Biochemist: The target is a toxin from Bacteroidota: MSYKISSKARLDLISIWEFTKENWSTQQADRYYQIIVDKFIEISSHPDLGKNYDDLRTGYRGIIVKSHIIFYRISPQNSIEIIRILHQRMDYKTRLAD

The starting antibody Fv, numbered sequentially along each chain, is: VH: QVQLQESGPGLVAPSQSLSITCTVSGFSLTSFDVNWVRQPPGKGLEWLGMITYDGTTYYNSALKSRLSISKDNSKSQVFLKMNSLHTDDTARYYCARDALRGINYWGQGTTVTVSS VL: DIVLTQSPASLSASVGETVTITCRASGNDDDLLAWYQQKQGKSPQLLVYYADFLRDGVPSRFSGSGSGTQYSLKINSLQPDDFGSYYCQHSDGSTFTFGGGTKLEIK

In silico complex, binder last:
Amino acid sequence: MSYKISSKARLDLISIWEFTKENWSTQQADRYYQIIVDKFIEISSHPDLGKNYDDLRTGYRGIIVKSHIIFYRISPQNSIEIIRILHQRMDYKTRLAD
Amino acid sequence: QVQLQESGPGLVAPSQSLSITCTVSGFSLTSFDVNWVRQPPGKGLEWLGMITYDGTTYYNSALKSRLSISKDNSKSQVFLKMNSLHTDDTARYYCARDALRGINYWGQGTTVTVSS
Amino acid sequence: DIVLTQSPASLSASVGETVTITCRASGNDDDLLAWYQQKQGKSPQLLVYYADFLRDGVPSRFSGSGSGTQYSLKINSLQPDDFGSYYCQHSDGSTFTFGGGTKLEIK
Repeated sequence: MSYKISSKARLDLISIWEFTKENWSTQQADRYYQIIVDKFIEISSHPDLGKNYDDLRTGYRGIIVKSHIIFYRISPQNSIEIIRILHQRMDYKTRLAD
Repeated sequence: QVQLQESGPGLVAPSQSLSITCTVSGFSLTSFDVNWVRQPPGKGLEWLGMITYDGTTYYNSALKSRLSISKDNSKSQVFLKMNSLHTDDTARYYCARDALRGINYWGQGTTVTVSS
Repeated sequence: DIVLTQSPASLSASVGETVTITCRASGNDDDLLAWYQQKQGKSPQLLVYYADFLRDGVPSRFSGSGSGTQYSLKINSLQPDDFGSYYCQHSDGSTFTFGGGTKLEIK
């Protein structure tokens, strides 16, 4: 059980927390943050749960948590890298391209 | 602080077009999606469509051929146009802000009556 | 398109009673279900999103529950201010659907 969070995914998580705090509440921001982090742990234990997104980027997988998609890949060292956390209504195809 | 206000024609003849302006304040149209919802007298809510923060539009499939949603970000205005009106289009029309998880602010709505 | 079947269509209850309103989705919707309250002559107001996230300022006697295709809004200890219409709503990221509504009246 291990995972790493990319710099962009770390910023995504912070932005989600801030958006939730500003538009809903701090309590709900903390709750949703924990739901997302718990999903990282679930992915680390069962990396095959995510949908295949090879058509966007080779090796990418994605799993839905509420209205967001967690994009990740599986490293050769049997660990998970969290790449991005994007809202389903965002143009995630553009945002996944560097 | 967050406010939405609809302005429409009130009374419109059948076969004509409806134009409603939603003026928003307290938020930027580049940061939030705006939905259009209507409610016929004594009836339930019907979703019409939305325009996203980046300008993408989505419509109720049953009404899509008659609807057009647009916005002017710099004027803080969202526009609804509906063509080929019928008396069944008589309703209260709302614009509403979507915070990506639910519609958390609604305008007061404007009543449009379609009658000859 | 997801169809939402809301029941009952109307309900009479007394102050202090507990009521449950149900919403059934025609397919799985990943818990993207919301509940709205509309008082007579007023705009709708969001109560619950993500099936069970209670909006700040909504009394804790309101609660949402359910997942998949079955959802409920429960109102404990009805107050006079709770009478009105209630709507469930589903979003799939690009389209929205409302349930037919439940009118909650004073008995």

Structural biologist: All the complexes are models, so every binding outcome is a prediction, not a measurement.

Biochemist: The first step is light-chain Phe53→Trp, in CDR-L2. What does it do?

Structural biologist: Phe53 lies against the target's helical residues Gln28, Arg31, Tyr32 and Ile35. The predicted effect is positive, and the edit enters the running best. Tryptophan keeps all four partners, and its broader ring probably covers them more fully, although contacts also shift elsewhere.

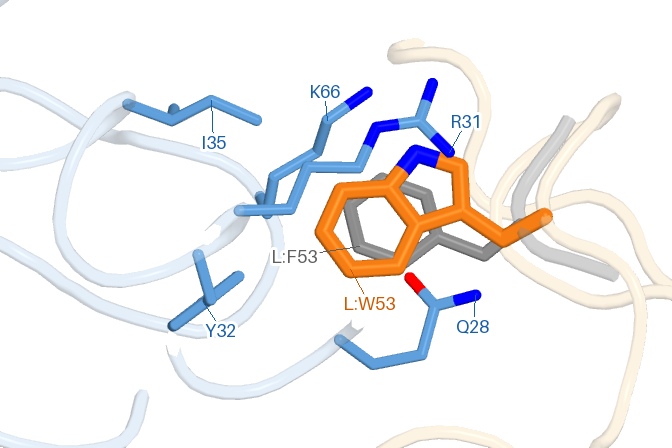
Light-chain Phe53→Trp beside target Gln28, Arg31, Tyr32 and Ile35, with the old side chain gray, the new orange and the target blue. Here and below, any dashes link polar atoms that lie close in one sampled model; the text counts only contacts that most of the models share.

Biochemist: What about heavy-chain Phe32→Tyr, in CDR-H1?

Structural biologist: Phe32 rests on target Phe19 and Asn23. The variant is about level with the running best in silico and is not kept. Tyrosine preserves the packing and hydrogen-bonds to Asn23, perhaps only repaying the cost of taking its hydroxyl out of water.

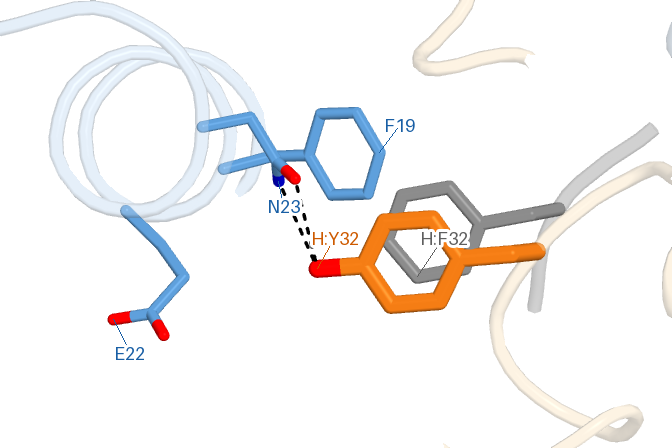
Heavy-chain Phe32→Tyr with target Phe19, Glu22 and Asn23.

Biochemist: And heavy-chain Thr52→Leu, in CDR-H2?

Structural biologist: Thr52 has no consistent contact with the target here. The predicted effect is neutral, so threonine stays. Leucine reaches target Arg89, but that extra packing apparently adds little.

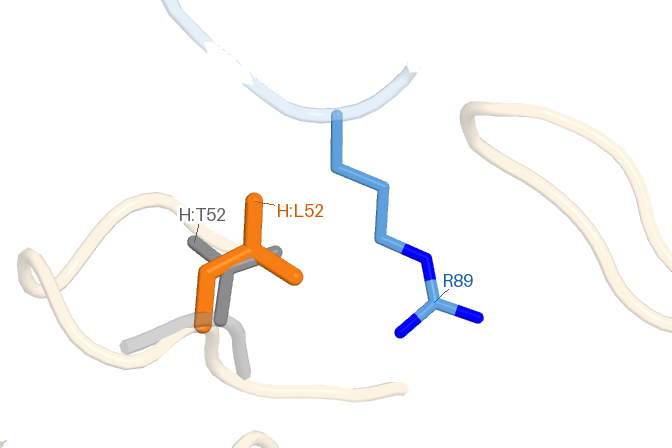
Heavy-chain Thr52→Leu near target Arg89.

Biochemist: Heavy-chain Arg101→Asp reverses a charge in CDR-H3. How does it fare?

Structural biologist: Arg101 hydrogen-bonds to target Thr20 and lies against Thr20, Trp24 and Tyr32. The variant outperforms in silico and becomes the running best. Aspartate takes different partners in the target's loops, with a hydrogen bond to Ser67 and a salt bridge to Arg89. Meanwhile heavy-chain Leu100 leaves target His87 and picks up Thr20 and Trp24. An acid likely suits the neighborhood of Arg89 better than another positive charge.

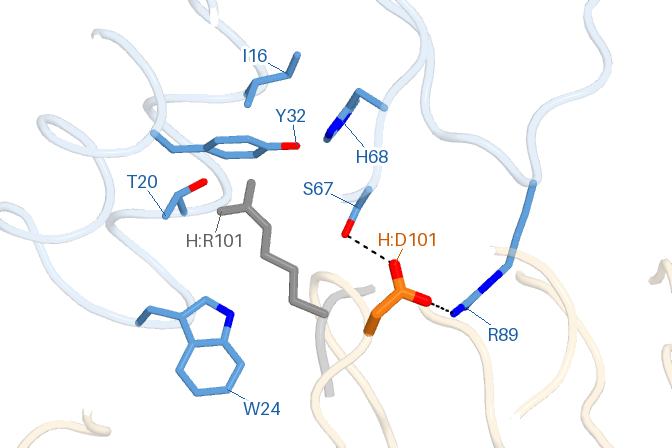
Heavy-chain Arg101→Asp among target Thr20, Trp24, Tyr32, Ser67 and Arg89.

Biochemist: What happens with light-chain Tyr49→Lys?

Structural biologist: This framework tyrosine packs against target Trp24. The predicted effect is strongly negative, and tyrosine is retained. No reliable bound arrangement emerges, so I can only infer that a flexible, charged side chain is a poor substitute for a ring beside that tryptophan.

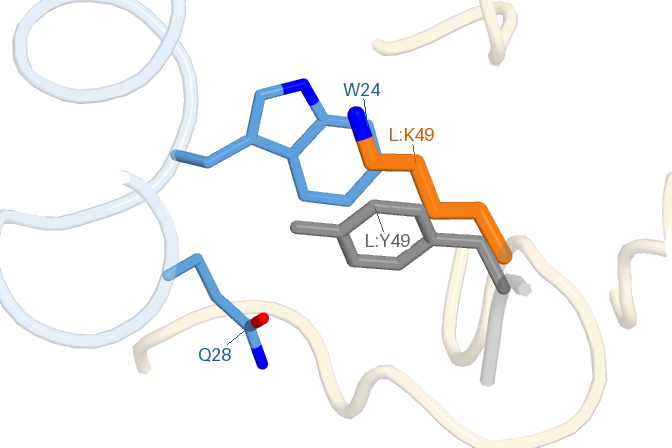
Light-chain Tyr49→Lys beside target Trp24 and Gln28.

Biochemist: And heavy-chain Asp33→Tyr, in CDR-H1?

Structural biologist: Asp33 forms a salt bridge with target Arg89. The variant underperforms badly in silico and is dropped. Its placement on the target is uncertain, but tyrosine removes a negative charge and adds bulk, and either could unsettle the site around Arg89.

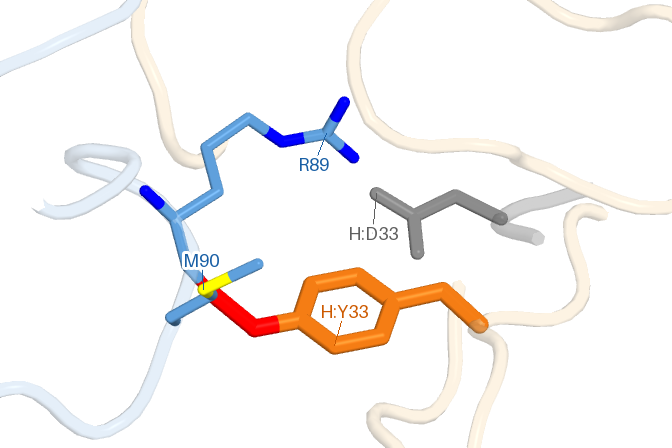
Heavy-chain Asp33→Tyr with target Arg89 and Met90.

Biochemist: The next step pairs light-chain Leu32→Phe/Gly93→Thr. What are those residues doing?

Structural biologist: Leu32, in CDR-L1, touches target Lys66, while Gly93, in CDR-L3, makes a backbone hydrogen bond to target Arg89. The predicted effect is sharply negative, and neither edit is kept. There is no dependable model of the complex. Both edits add bulk, so crowding is plausible, but I cannot say which is responsible.

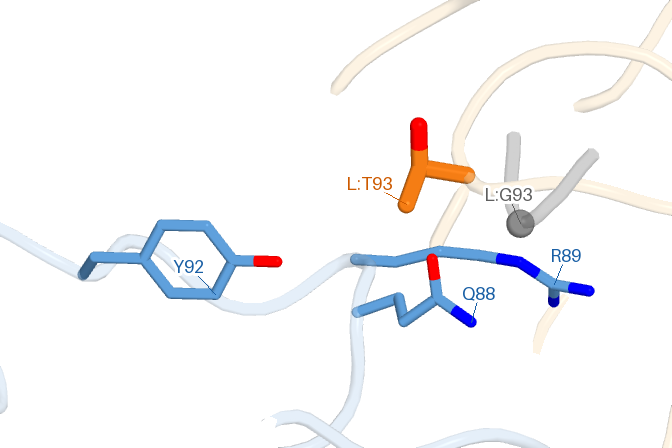
Light-chain Gly93→Thr, overlaid on the earlier design's pose, with target Gln88, Arg89 and Tyr92.

Biochemist: How about heavy-chain Ser31→Arg/Leu100→Asn?

Structural biologist: Ser31, in CDR-H1, has no lasting target contact. Leu100, in CDR-H3, nestles against target Phe19, Thr20, Trp24 and Tyr32, and its backbone bonds to Ser67. The pair makes little predicted difference, so the running best stands. Arg31 forms a salt bridge with target Glu22, and Asn100 hydrogen-bonds to Thr20 and Trp24 while still touching the latter. These polar gains may merely offset the lost hydrophobic packing and backbone bonds.

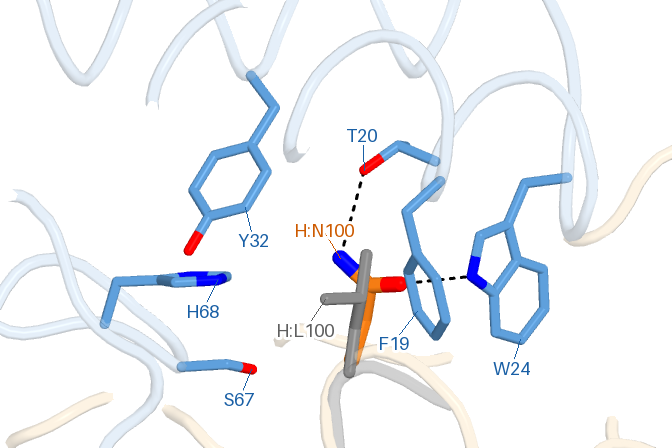
Heavy-chain Leu100→Asn among target Phe19, Thr20, Trp24, Tyr32 and Ser67.

Biochemist: What does heavy-chain Leu100→Phe do?

Structural biologist: It replaces the same leucine, lodged among target Phe19, Thr20, Trp24 and Tyr32. This variant heavily underperforms in silico and is discarded. It yields no trustworthy pose. Since the site tolerates leucine and asparagine, a rigid ring is probably too large.

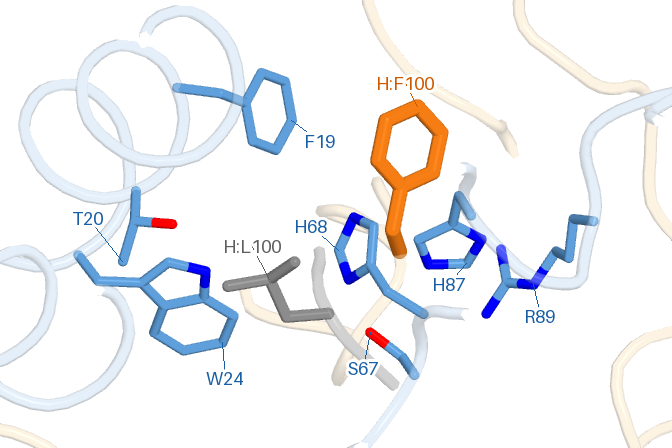
Heavy-chain Leu100→Phe near target Phe19, Thr20, Trp24, Ser67 and His87.

Biochemist: And heavy-chain Phe32→Tyr/Leu100→Asn together?

Structural biologist: Phe32 still sits on target Phe19 and Asn23, and Leu100 keeps the contacts just described. The predicted effect is positive, and both edits join the running best. Tyr32 adds its hydrogen bond to target Asn23, Asn100 bonds to target Thr20 and Trp24, and heavy-chain Tyr58 now touches target Arg89. Polar groups may suit this helical face in combination. Each edit appeared earlier in a neutral variant with a different background, so neither can take the credit alone.

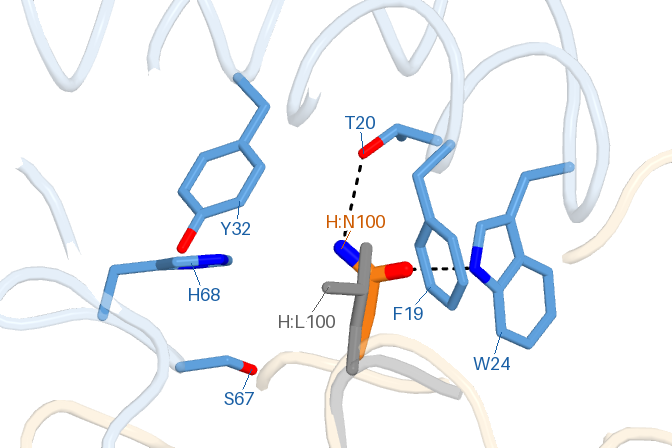
Heavy-chain Leu100→Asn, one edit of the pair, with target Phe19, Thr20, Trp24, Tyr32 and Ser67.

Biochemist: What comes of light-chain Tyr49→Ala/Tyr50→Ser?

Structural biologist: Tyr49 contacts target Trp24, and Tyr50, in CDR-L2, leans on target Lys66 and hydrogen-bonds to Ser67. The pair underperforms by a wide margin in silico, so both tyrosines stay. The binding mode is unresolved. Removing two adjacent rings presumably strips away packing, which fits the lysine result at 49, though the role of 50 is not isolated.

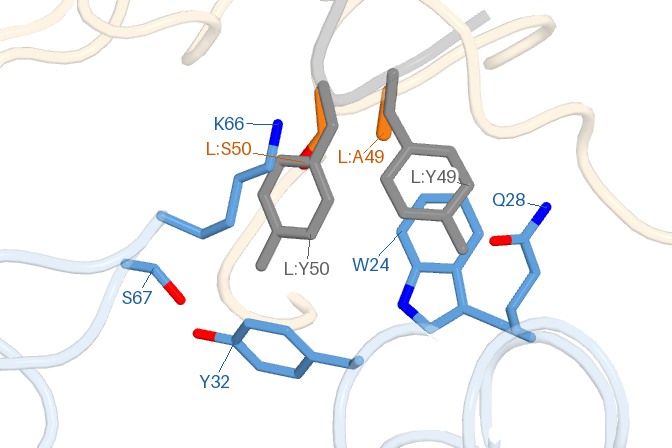
Light-chain Tyr49→Ala/Tyr50→Ser with target Trp24, Gln28, Tyr32, Lys66 and Ser67.

Biochemist: And light-chain Trp53→Leu/Gly93→Ser?

Structural biologist: Trp53 covers target Gln28, Arg31, Tyr32 and Ile35, and Gly93 supplies the backbone bond to Arg89. The predicted effect is strongly negative, leaving the running best unchanged. No convincing complex results. Leucine may cover too little of the helix, or the CDR-L3 loop may need glycine's small size and flexibility. The pair cannot separate those explanations.

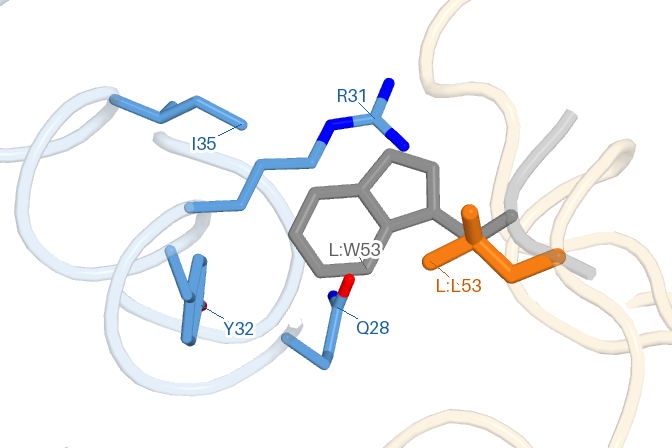
Light-chain Trp53→Leu against target Gln28, Arg31, Tyr32 and Ile35.

Biochemist: What about light-chain Leu32→Tyr by itself?

Structural biologist: Leu32 packs against target Lys66. In silico the variant underperforms severely, and leucine remains. The model cannot place it with confidence. An aromatic ring may not fit beside this target loop, which could also explain the earlier pair containing phenylalanine here.

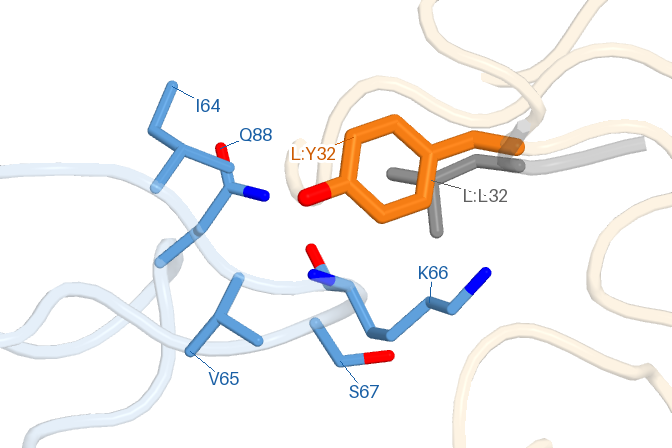
Light-chain Leu32→Tyr, overlaid on the earlier design's pose, with target Ile64, Lys66, Ser67 and Gln88.

Biochemist: How does heavy-chain Tyr58→Asp/Asp101→Leu fare?

Structural biologist: Tyr58, in CDR-H2, lies against target Arg89, while Asp101 pairs with that arginine's charge and bonds to target Ser67. The predicted effect is markedly negative, and the pair is set aside. Without a reliable pose, I can only suggest that an acid at 58 fails to make up for the lost ring and the lost polar contacts at 101.

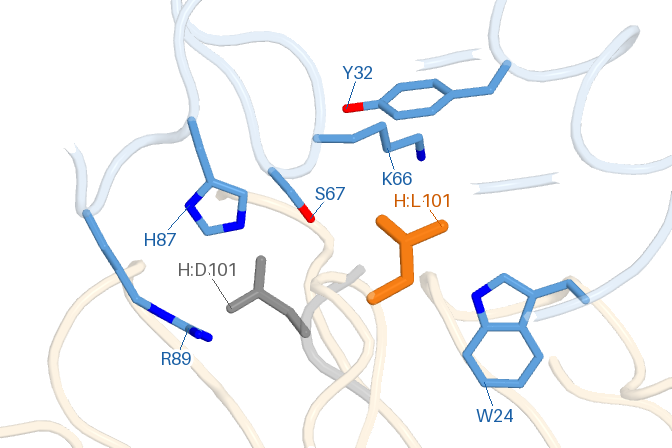
Heavy-chain Asp101→Leu, overlaid on the earlier design's pose, with target Trp24, Tyr32, Lys66, Ser67 and Arg89.

Biochemist: And heavy-chain Tyr32→Trp?

Structural biologist: Tyr32 packs against target Phe19 and Asn23 and hydrogen-bonds to the latter. The variant greatly underperforms in silico and is not kept. No clear bound arrangement emerges. Phenylalanine also works here without a hydroxyl, so tryptophan's size is a likelier cause than the missing bond.

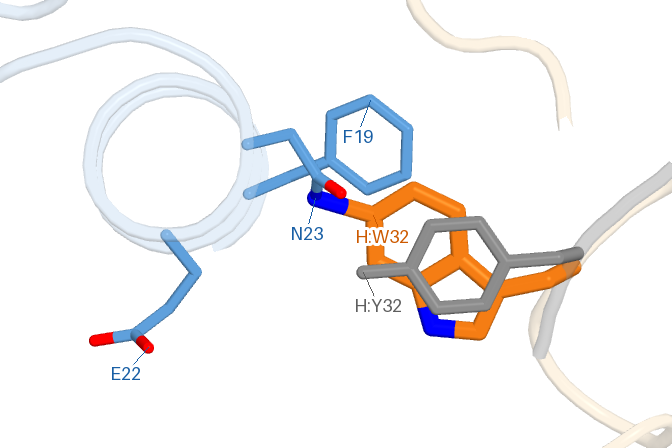
Heavy-chain Tyr32→Trp beside target Phe19, Glu22 and Asn23.

Biochemist: Which design is best overall?

Structural biologist: The one carrying light-chain Phe53→Trp and heavy-chain Phe32→Tyr/Leu100→Asn/Arg101→Asp. It far outperforms the starting design in silico, and its interface is modeled with confidence. Its sequence is: VH: QVQLQESGPGLVAPSQSLSITCTVSGFSLTSYDVNWVRQPPGKGLEWLGMITYDGTTYYNSALKSRLSISKDNSKSQVFLKMNSLHTDDTARYYCARDANDGINYWGQGTTVTVSS VL: DIVLTQSPASLSASVGETVTITCRASGNDDDLLAWYQQKQGKSPQLLVYYADWLRDGVPSRFSGSGSGTQYSLKINSLQPDDFGSYYCQHSDGSTFTFGGGTKLEIK

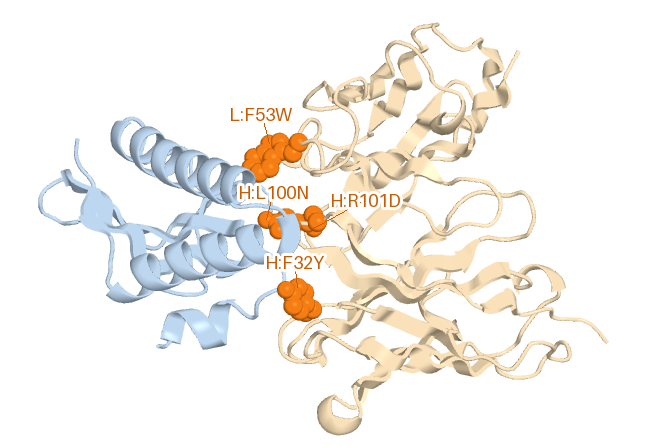
The final complex, with the target pale blue, the binder pale orange and side chains that differ from the start as orange spheres.

Biochemist: So what does this target want from a binder?

Structural biologist: The predictions favor acids around target Arg89, at heavy-chain 33, 98 and 101, although 98 is never varied. On the helical surface they favor aromatics of the right size: tyrosine at light-chain 49 against target Trp24, tryptophan at light-chain 53 over target Gln28, Arg31, Tyr32 and Ile35, and a single ring at heavy-chain 32 against target Phe19 and Asn23. Tyrosine there does best alongside a compact asparagine at heavy-chain 100, which bonds to target Thr20 and Trp24.

They disfavor tryptophan at heavy-chain 32, phenylalanine at heavy-chain 100, aromatics at light-chain 32, and giving up the acid at heavy-chain 33 or the ring at light-chain 49. Keeping light-chain Tyr50 and Gly93 and heavy-chain Tyr58 also looks prudent, though that evidence comes only from paired edits. An added contact alone does not guarantee better predicted binding.